# Tuning a nanobody against a hemerythrin-like protein

The target is a hemerythrin-like domain-containing protein from Gammaproteobacteria.

Target sequence: MTYDPVQWNPSFEIGLQVIDKEHEGLLVRLNALIELLAADAPPADWLPELDRLITEVADHFAHEEQIMDNIAYPGYMAHRQQHQHLLQEVAQFRDKIAAENTMEDTLSTVRFLKFWVLKHMVQEDSKIGQHIKRGLPADTQ

Starting nanobody, numbered sequentially along the chain: QVQLQESGGGLVQAGGSLRLSCAASGNSLSLYVMGWYRQAPGKEREFVAAISDVGLTDYADSVKGRFTISRDNAKNTVYLQMNSLKPEDTAVYYCASDILDYWGQGTQVTVSS

The predicted pose of the binder on its target:
Amino acid sequence: MTYDPVQWNPSFEIGLQVIDKEHEGLLVRLNALIELLAADAPPADWLPELDRLITEVADHFAHEEQIMDNIAYPGYMAHRQQHQHLLQEVAQFRDKIAAENTMEDTLSTVRFLKFWVLKHMVQEDSKIGQHIKRGLPADTQ
Amino acid sequence: QVQLQESGGGLVQAGGSLRLSCAASGNSLSLYVMGWYRQAPGKEREFVAAISDVGLTDYADSVKGRFTISRDNAKNTVYLQMNSLKPEDTAVYYCASDILDYWGQGTQVTVSS
């Protein structure tokens, strides 16, 4: 059975243009990395792409957290904790690759990372957009 | 084409346990991320738990420590063990895969106080 990669579409938009562009870019990079891994590309081809992806995820989370702080988003701490947890998991995954004794299913792990990112966008990042769309009540600052 | 069938729901008192099953027919799910979602009346569907083909898991914060997702690829089945149930867990529970737009019909879980 062929894996059918999810592509970006407008239904994933949360209504913040800069964040929506970052989400699209992450999904494109995740899909490209999965294609390299599924084609059995050597580590020299995909490891730099994984490292770029990790950097872009961290930069994206930092940008999103700055937005949440600027608008006094009520869910800021819980949302940031989810970001911190994923970054910890990604760092552990990266350490296993370097150690060679866990060079198993890198493809499966990147597929799970893609799933996590999509779920996070739909379930958690969308709430930021909804909050902004409702207008921030002046009396909640 | 994959067909998903949830089962194992029911009425249970707070503090109780239930085990949900999601049986797939048609094609093997062994290569896919499988997940459980739930929808309470008047609310959007929300993520509950997911498990990768190699056993990596993720859980919603509200269920961590109480729910355990597992899979048995030989039976083409995914399970959700739900312990320490709360009235807030009342919902229709759905299973889905990471590449299917198809959701099962769902199984009702009702937790009474």
């Amino acid at each position: 059975m062929t894996y059918d990669p999810v592509q970006w579409n407008p239904s994933f938009e949360i209504g913040l243009q800069v964040i929506d562009k970052e989400h699209e870019g992450l999904l494109v990079r995740l899909n490209a990395l999965i294609e390299l891994l599924a084609a059995d590309a050597p580590p020299a081809d995909w490891l730099p792409e994984l490292d770029r992806l990790i950097t872009e995820v961290a930069d994206h989370f930092a940008h999103e957290e700055q937005i949440m702080d600027n608008i006094a988003y009520p869910g800021y701490m819980a949302h940031r904790q989810q970001h911190q947890h994923l970054l910890q998991e990604v760092a552990q995954f990266r350490d296993k690759i370097a150690a060679e004794n866990t060079m198993e299913d890198t493809l499966s792990t990147v597929r799970f990372l893609k799933f996590w990112v999509l779920k996070h966008m739909v379930q958690e990042d969308s709430k930021i957009g909804q909050h902004i769309k409702r207008g921030l009540p002046a009396d909640t600052q | 084409q994959v067909q998903l069938q949830e089962s194992g729901g029911g009425l249970v008192q707070a503090g109780g346990s239930l085990r949900l099953s999601c049986a797939a027919s048609g094609n093997s799910l062994s290569l896919y991320v499988m997940g459980w979602y739930r929808q309470a009346p008047g609310k959007e569907r929300e993520f509950v738990a997911a498990i990768s083909d190699v056993g990596l898991t993720d859980y919603a914060d509200s269920v961590k420590g109480r729910f355990t997702i597992s899979r048995d690829n030989a039976k083409n089945t995914v399970y959700l063990q739900m312990n320490s149930l709360k009235p807030e867990d009342t919902a229709v529970y759905y299973c889905a895969s990471d590449i299917l737009d198809y959701w099962g019909q769902g199984t009702q879980v009702t937790v009474s106080s």

Nothing here is measured in a lab: both the structures and the verdict on each mutant come from computer prediction.

## CDR2 and the helix around target Phe112

Q: The binder's Ala50, in CDR2, rests against the target's Phe115. What happens when A50K replaces its methyl group with a long, positively charged side chain?

A: The mutant underperforms the parent in silico by a wide margin, and it has no reliable position on the target. Alanine probably fits a tight space beside the aromatic ring, where lysine would add both bulk and a charge that is costly to bury. The starting design remains the parent.

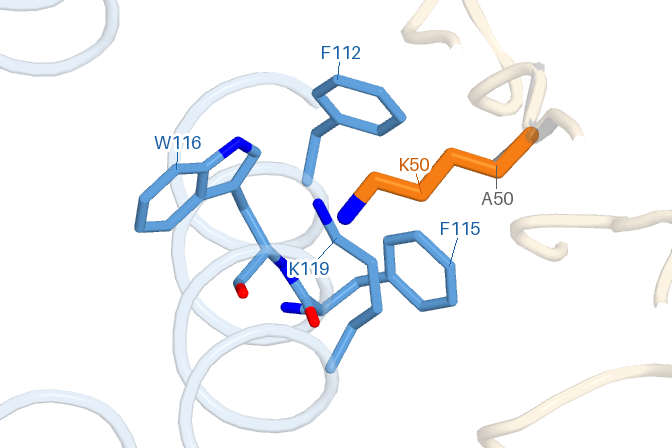
A50K laid onto the parent's pose near target Phe112, Phe115, Trp116 and Lys119, with the old side chain in gray, the new one in orange and target residues in blue. These views use one predicted model apiece and draw its polar contacts as dashes; the discussion ignores those that don't recur across predictions.

Q: Binder Leu56 lies against the target's Thr109 and Phe112. How does the design respond to L56G, which removes that side chain?

A: It heavily underperforms in silico, and the arrangement of the complex becomes uncertain. Glycine offers nothing to cover the Phe112 ring, so lost hydrophobic packing is the likely cause. Its flexible backbone may also loosen CDR2.

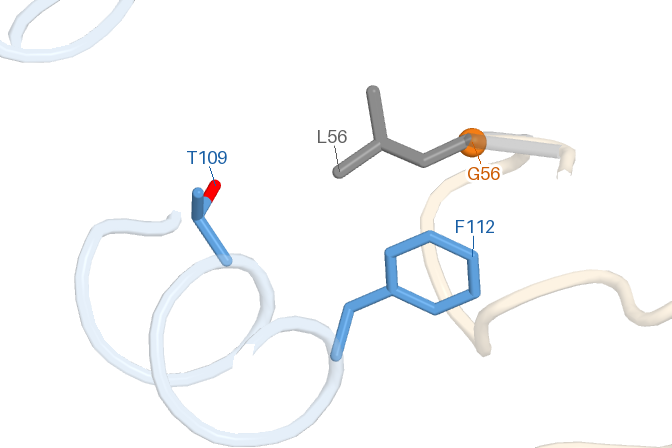
L56G superimposed on the parent's pose, beside target Thr109 and Phe112.

Q: The binder's small, neutral Ser52 also touches target Phe112. What does a negative charge do here, in S52D?

A: In silico, the mutant falls far short of the parent, with no dependable pose. Aspartate is larger than serine and needs water or polar partners around its carboxylate. A close-fitting spot against a phenyl ring probably supplies neither the room nor the partners.

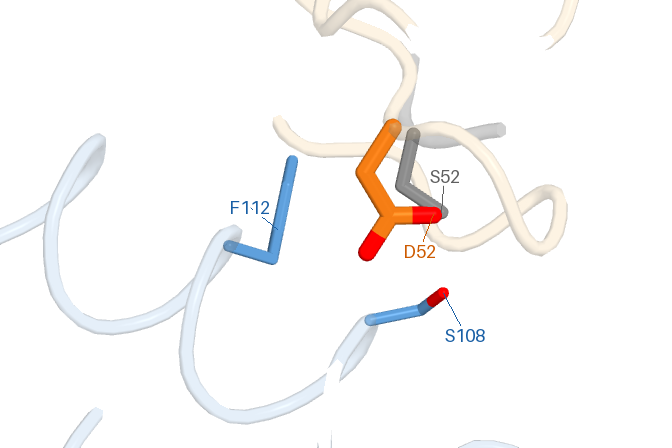
S52D placed on the parent's pose, with target Ser108 and Phe112.

Q: Further along the helix, binder Val54 meets the target's Asp105 and Ser108. Both are polar, so how does the polar substitution V54Q fare?

A: It underperforms the parent in silico. The binder's placement is too uncertain to tell whether glutamine finds a hydrogen bond. Valine's compact, nonpolar shape may simply sit better on the helix than a flexible amide, since even polar residues have carbon atoms to pack against.

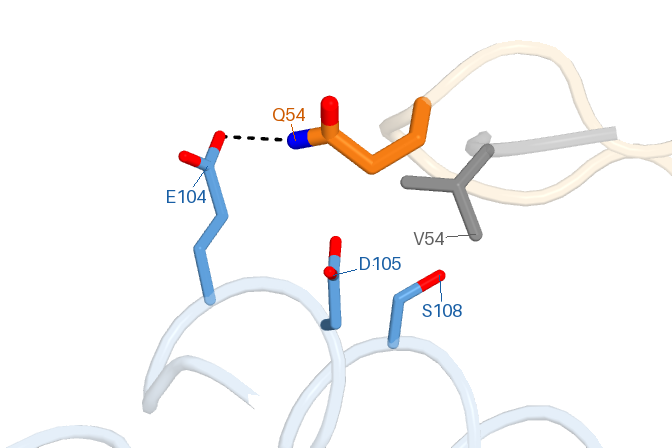
V54Q with target Glu104, Asp105 and Ser108.

Q: Binder Asp58 lies against the target's Phe112 and Trp116, hydrogen-bonds to that tryptophan and forms a salt bridge with target Lys119. What comes of D58E, which keeps the charge and adds one carbon?

A: Glutamate underperforms aspartate in silico, and no trustworthy pose emerges. Charge alone therefore seems insufficient. Aspartate's length probably puts its carboxylate within reach of both the tryptophan's NH and the lysine's amine, a geometry that a longer chain would shift.

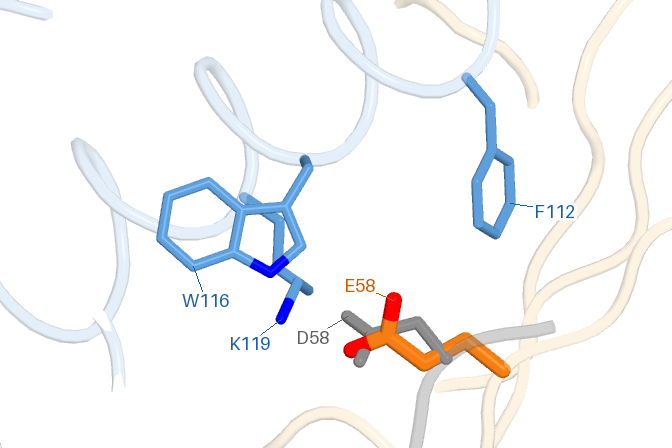
D58E beside target Phe112, Trp116 and Lys119.

## CDR3 and the target's N-terminus

Q: The binder's Ile99, in CDR3, only grazes the target's Tyr3 and Asp4. What is the effect of I99M, with its longer, unbranched hydrophobic chain?

A: The mutant underperforms in silico and lacks a well-defined pose. Such faint contacts do not explain the drop, although the stiffer isoleucine might help hold CDR3 in shape.

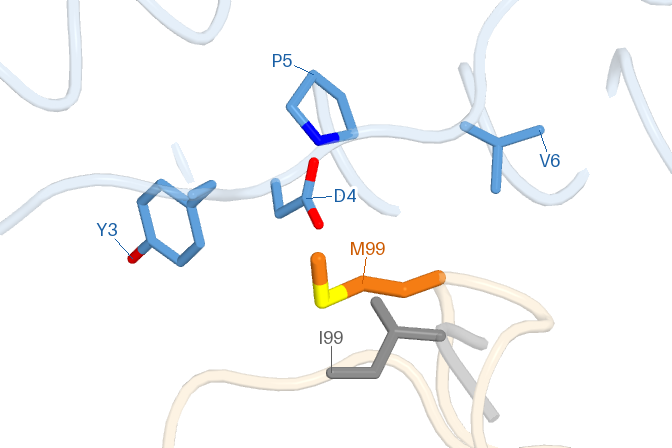
I99M near target Tyr3, Asp4, Pro5 and Val6.

## The CDR2 tip and target Ser108

Q: Binder Asp53 makes a hydrogen bond with the target's Ser108. Glutamine can form hydrogen bonds too, so how does D53Q compare?

A: It underperforms the parent severely in silico, leaving the binder without a clear placement. Glutamine is both longer and neutral, and either change could disrupt the bond to the serine. This one substitution cannot separate the two.

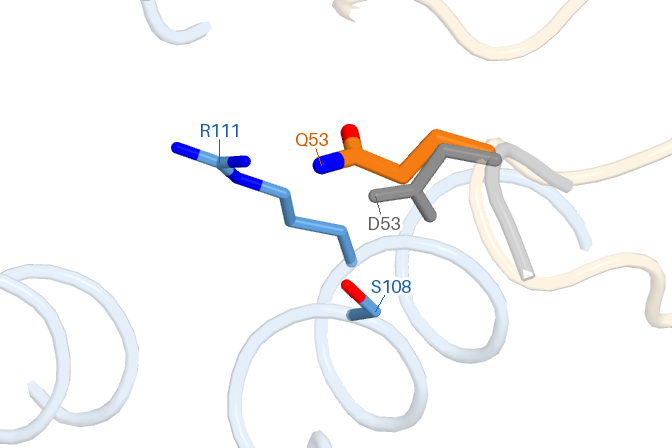
D53Q overlaid on the parent's pose, with target Ser108 and Arg111.

Q: The parent is still the starting design, with Val54 against the target's Asp105 and Ser108. What does one extra carbon do, in V54I?

A: This mutant outperforms the parent in silico by a large margin. Ile54 touches the same target residues as valine did, so the gain probably comes from a closer fit. Isoleucine keeps the nonpolar character and the branch near the backbone, both of which glutamine lacks, while filling a little more space. V54I is carried forward as the new parent.

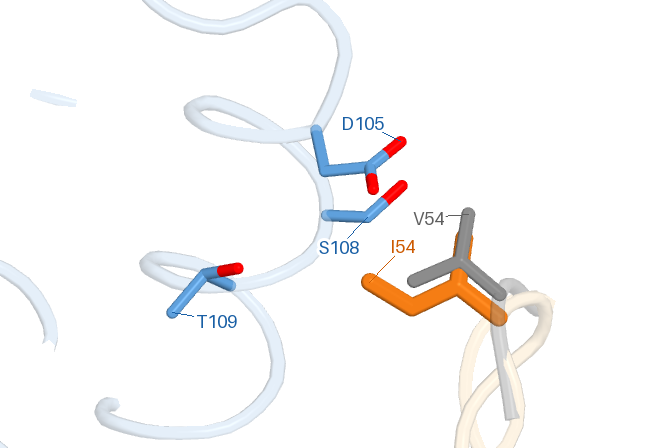
V54I against target Asp105, Ser108 and Thr109.

## The CDR1 loop

Q: Binder Leu29, in CDR1, has no consistent contact with the target. What happens when L29Q makes it polar?

A: The result outperforms the V54I parent in silico. Gln29 has no regular partner on the target either, and elsewhere the binder's Tyr32 loses its contact with target Tyr3. These contacts do not account for the gain, which might reflect a change in how CDR1 sits. The substitution is kept, so the parent now carries L29Q and V54I.

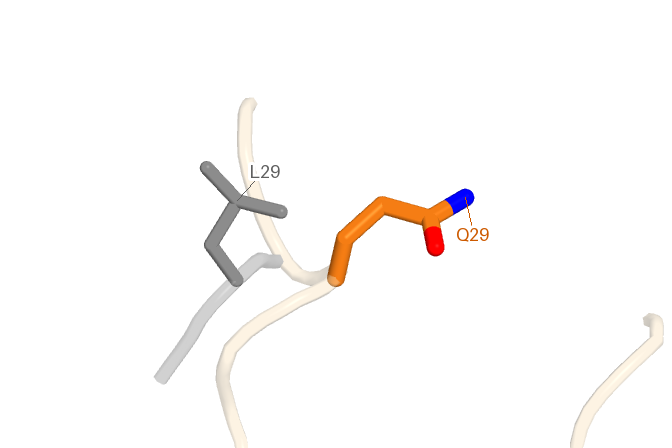
L29Q with the earlier binder laid onto the new pose, and no target residue near enough to be drawn.

## CDR2 and the target's aromatic patch

Q: Binder Ala50 faces the hydrophobic ring of target Phe115. How does a larger hydrophobic residue fare there, in A50I?

A: It underperforms the new parent in silico, and the gap is large. The complex no longer has a convincing arrangement. Because isoleucine carries no charge, this suggests that bulk alone is enough to disrupt the site, perhaps by holding the binder away from the helix.

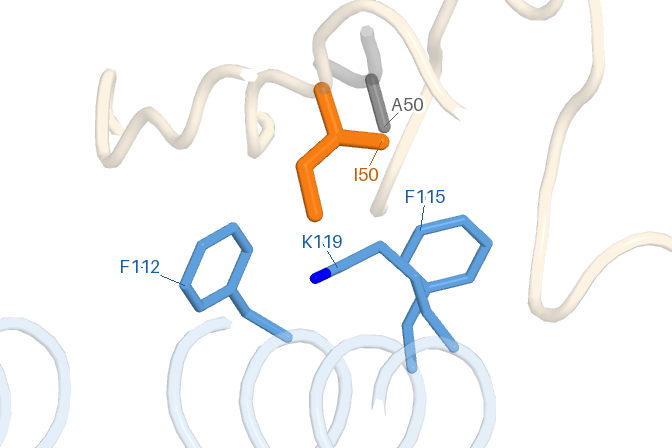
A50I among target Phe112, Phe115 and Lys119.

Q: Binder Ser52 sits against the target's Phe112. What follows when S52L gives that ring a nonpolar neighbor?

A: Leucine greatly underperforms serine in silico, and the binder cannot be placed with any certainty. A charged and a hydrophobic replacement have now both done poorly here. Each is larger than serine, so limited room is the simplest inference, though the lost hydroxyl may matter too.

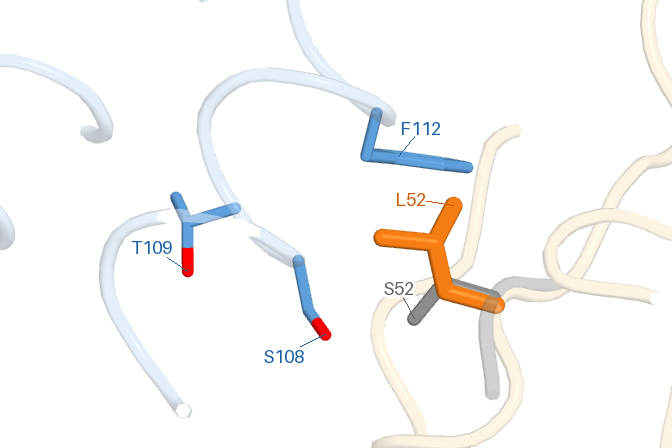
S52L laid onto the parent's pose, near target Ser108, Thr109 and Phe112.

Q: The binder's Thr57 just brushes target Phe112. What does T57V do by exchanging its hydroxyl for a methyl group?

A: The mutant roughly matches the parent in silico. Val57 makes the same glancing contact with Phe112. The two side chains are similar in shape, and the hydroxyl appears to contribute little to the interface. The parent keeps Thr57.

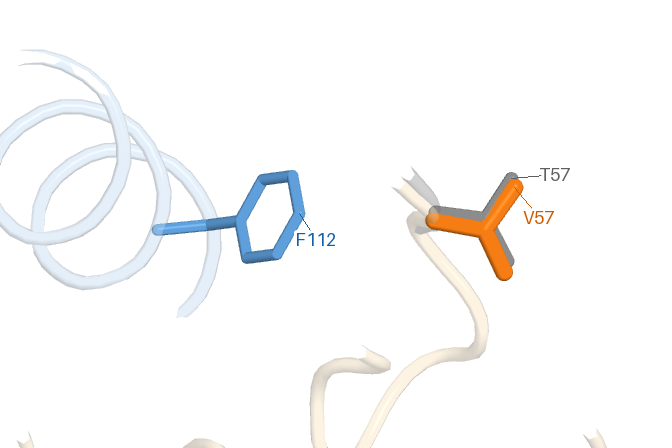
T57V next to target Phe112.

Q: Binder Asp58 touches the target's Phe112 and makes polar bonds with its Trp116 and Lys119. What happens when D58R reverses the charge?

A: The design underperforms sharply in silico and has no settled pose. Arginine cannot accept the tryptophan's hydrogen bond, and it would put a positive charge beside Lys119. It probably turns an attraction into a repulsion while also crowding the site.

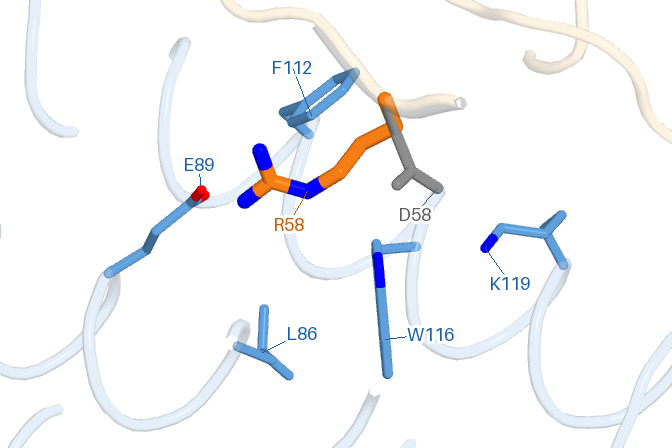
D58R superimposed on the parent's pose, with target Leu86, Glu89, Phe112, Trp116 and Lys119.

## Along the helix from target Ser108 to Phe115

Q: In the current parent, binder Ile54 leans on the target's Ser108. How does the CDR2 tip respond to I54P?

A: Proline underperforms isoleucine by a long way in silico, and the pose becomes unreliable. Its ring restricts the backbone and removes an NH group, which may distort the turn that also carries the binder's Asp53. It also lacks isoleucine's reach toward the helix.

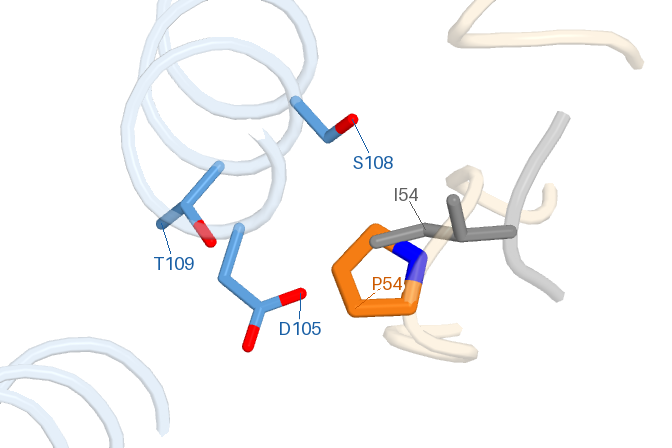
I54P with target Asp105, Ser108 and Thr109.

Q: Leucine branches further from the backbone than isoleucine does. What does A50L do to the contact between binder Ala50 and target Phe115?

A: In silico, the mutant underperforms the parent drastically, with no credible placement on the target. Moving the branch does not help. Lysine, isoleucine and leucine all cause large drops, which supports the idea that there is room here for little more than a methyl group.

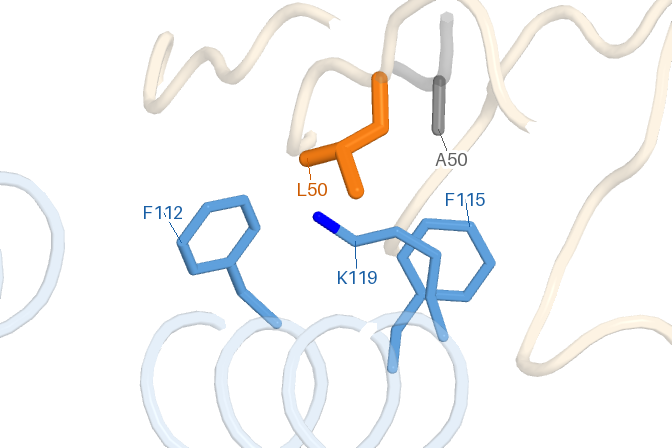
A50L beside target Phe112, Phe115 and Lys119.

Q: Binder Ile54 contacts target Ser108, close to the target's acidic Glu104 and Asp105. What comes of adding a positive charge with I54K?

A: The mutant strongly underperforms in silico. Lys54 does form a salt bridge with Glu104, but the packing against Ser108 is gone. An ion pair that competes with water is probably a poor trade for that close fit. As with glutamine, a long polar chain seems unable to replace a compact, branched one.

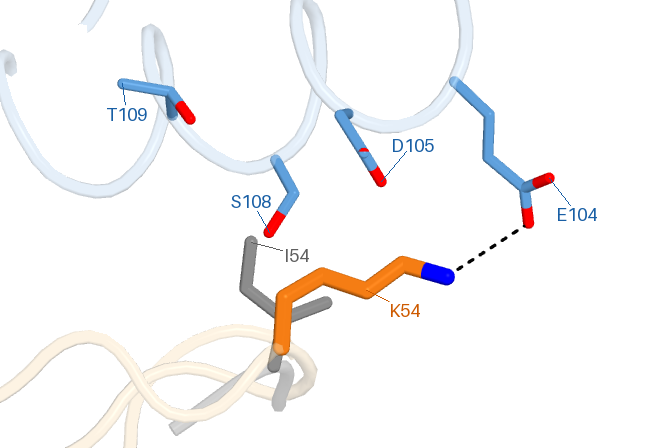
I54K near target Glu104, Asp105, Ser108 and Thr109.

## CDR1 and CDR2 around the aromatic rings

Q: The binder's Val33, in CDR1, touches both Phe112 and Phe115 of the target. How does V33D, similar in size but charged, compare?

A: Aspartate underperforms valine in silico by a wide margin. Asp33 still touches Phe112 but loses Phe115. The likely cost is twofold: less hydrophobic surface is covered, and a carboxylate is partly shielded from water beside a ring that cannot balance its charge.

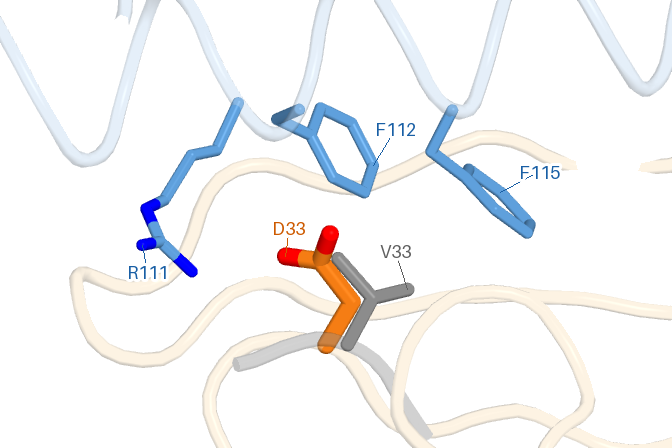
V33D with target Arg111, Phe112 and Phe115.

Q: Binder Asp58 combines packing against target Phe112 and Trp116 with a hydrogen bond to Trp116 and a salt bridge to Lys119. What happens when D58M makes it hydrophobic?

A: The mutant greatly underperforms the parent in silico. Met58 lies against the target's Phe112, Phe115, Trp116 and Lys119, but makes neither polar bond. Elsewhere, binder Gln29 gains a contact with target Tyr3, and binder Phe47 stops packing against target Gln123. Broader contact apparently cannot make up for a well-placed carboxylate, a reading that also fits the glutamate and arginine mutants.

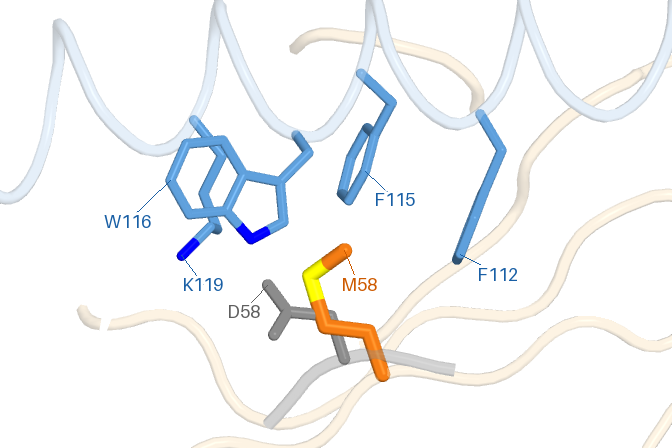
D58M among target Phe112, Phe115, Trp116 and Lys119.

## The whole interface

The best design carries L29Q and V54I and far outperforms the starting nanobody in silico, although its interface is predicted with only moderate confidence.

Final sequence: QVQLQESGGGLVQAGGSLRLSCAASGNSQSLYVMGWYRQAPGKEREFVAAISDIGLTDYADSVKGRFTISRDNAKNTVYLQMNSLKPEDTAVYYCASDILDYWGQGTQVTVSS

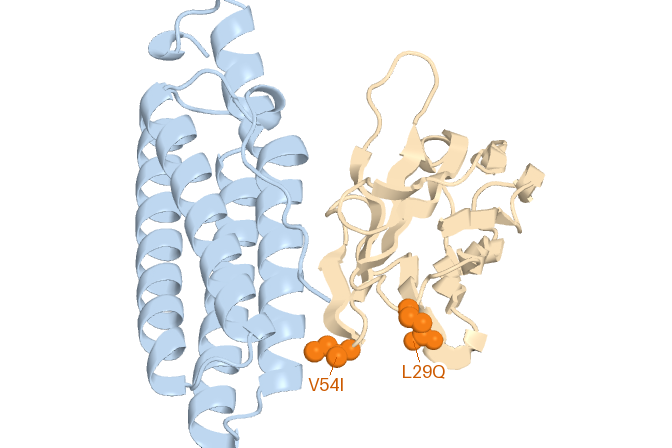
The final complex, with the target in pale blue, the binder in pale orange and the side chains changed by L29Q and V54I as orange spheres.

The predictions favor a binder that fits closely around the target's Phe112 and Phe115. On the nanobody, that means hydrophobic side chains at Val33 and Leu56 to cover the rings, and small ones at Ala50 and Ser52, probably to let the surfaces meet. Short acidic residues flank this core, with Asp53 bonding to target Ser108 and Asp58 to target Trp116 and Lys119. At position 54, a branched hydrophobic residue is favored against Ser108, and isoleucine is the best of those tried.

Around the core, binder Ile99 is preferred over methionine, and in the final model it rests against the target's Val6, Lys114, Phe115 and Leu118. Framework Phe47 meets target Phe115, Lys119 and Gln123, with a backbone hydrogen bond to the glutamine. Binder Tyr32 touches target Arg111, and binder Asp61 hydrogen-bonds to target Gln82, but no mutant tests positions 32, 47 or 61. Glutamine is favored over leucine at binder position 29 for reasons the contacts leave open, while position 57 accepts threonine or valine.

The predictions argue against adding bulk at binder positions 50 and 52, putting a charge at 33, stripping the side chain from 56, or placing proline or a long polar residue at 54. They also favor leaving Asp53 and Asp58 in place, and at 58 this holds even when the replacement keeps the charge or touches more of the target.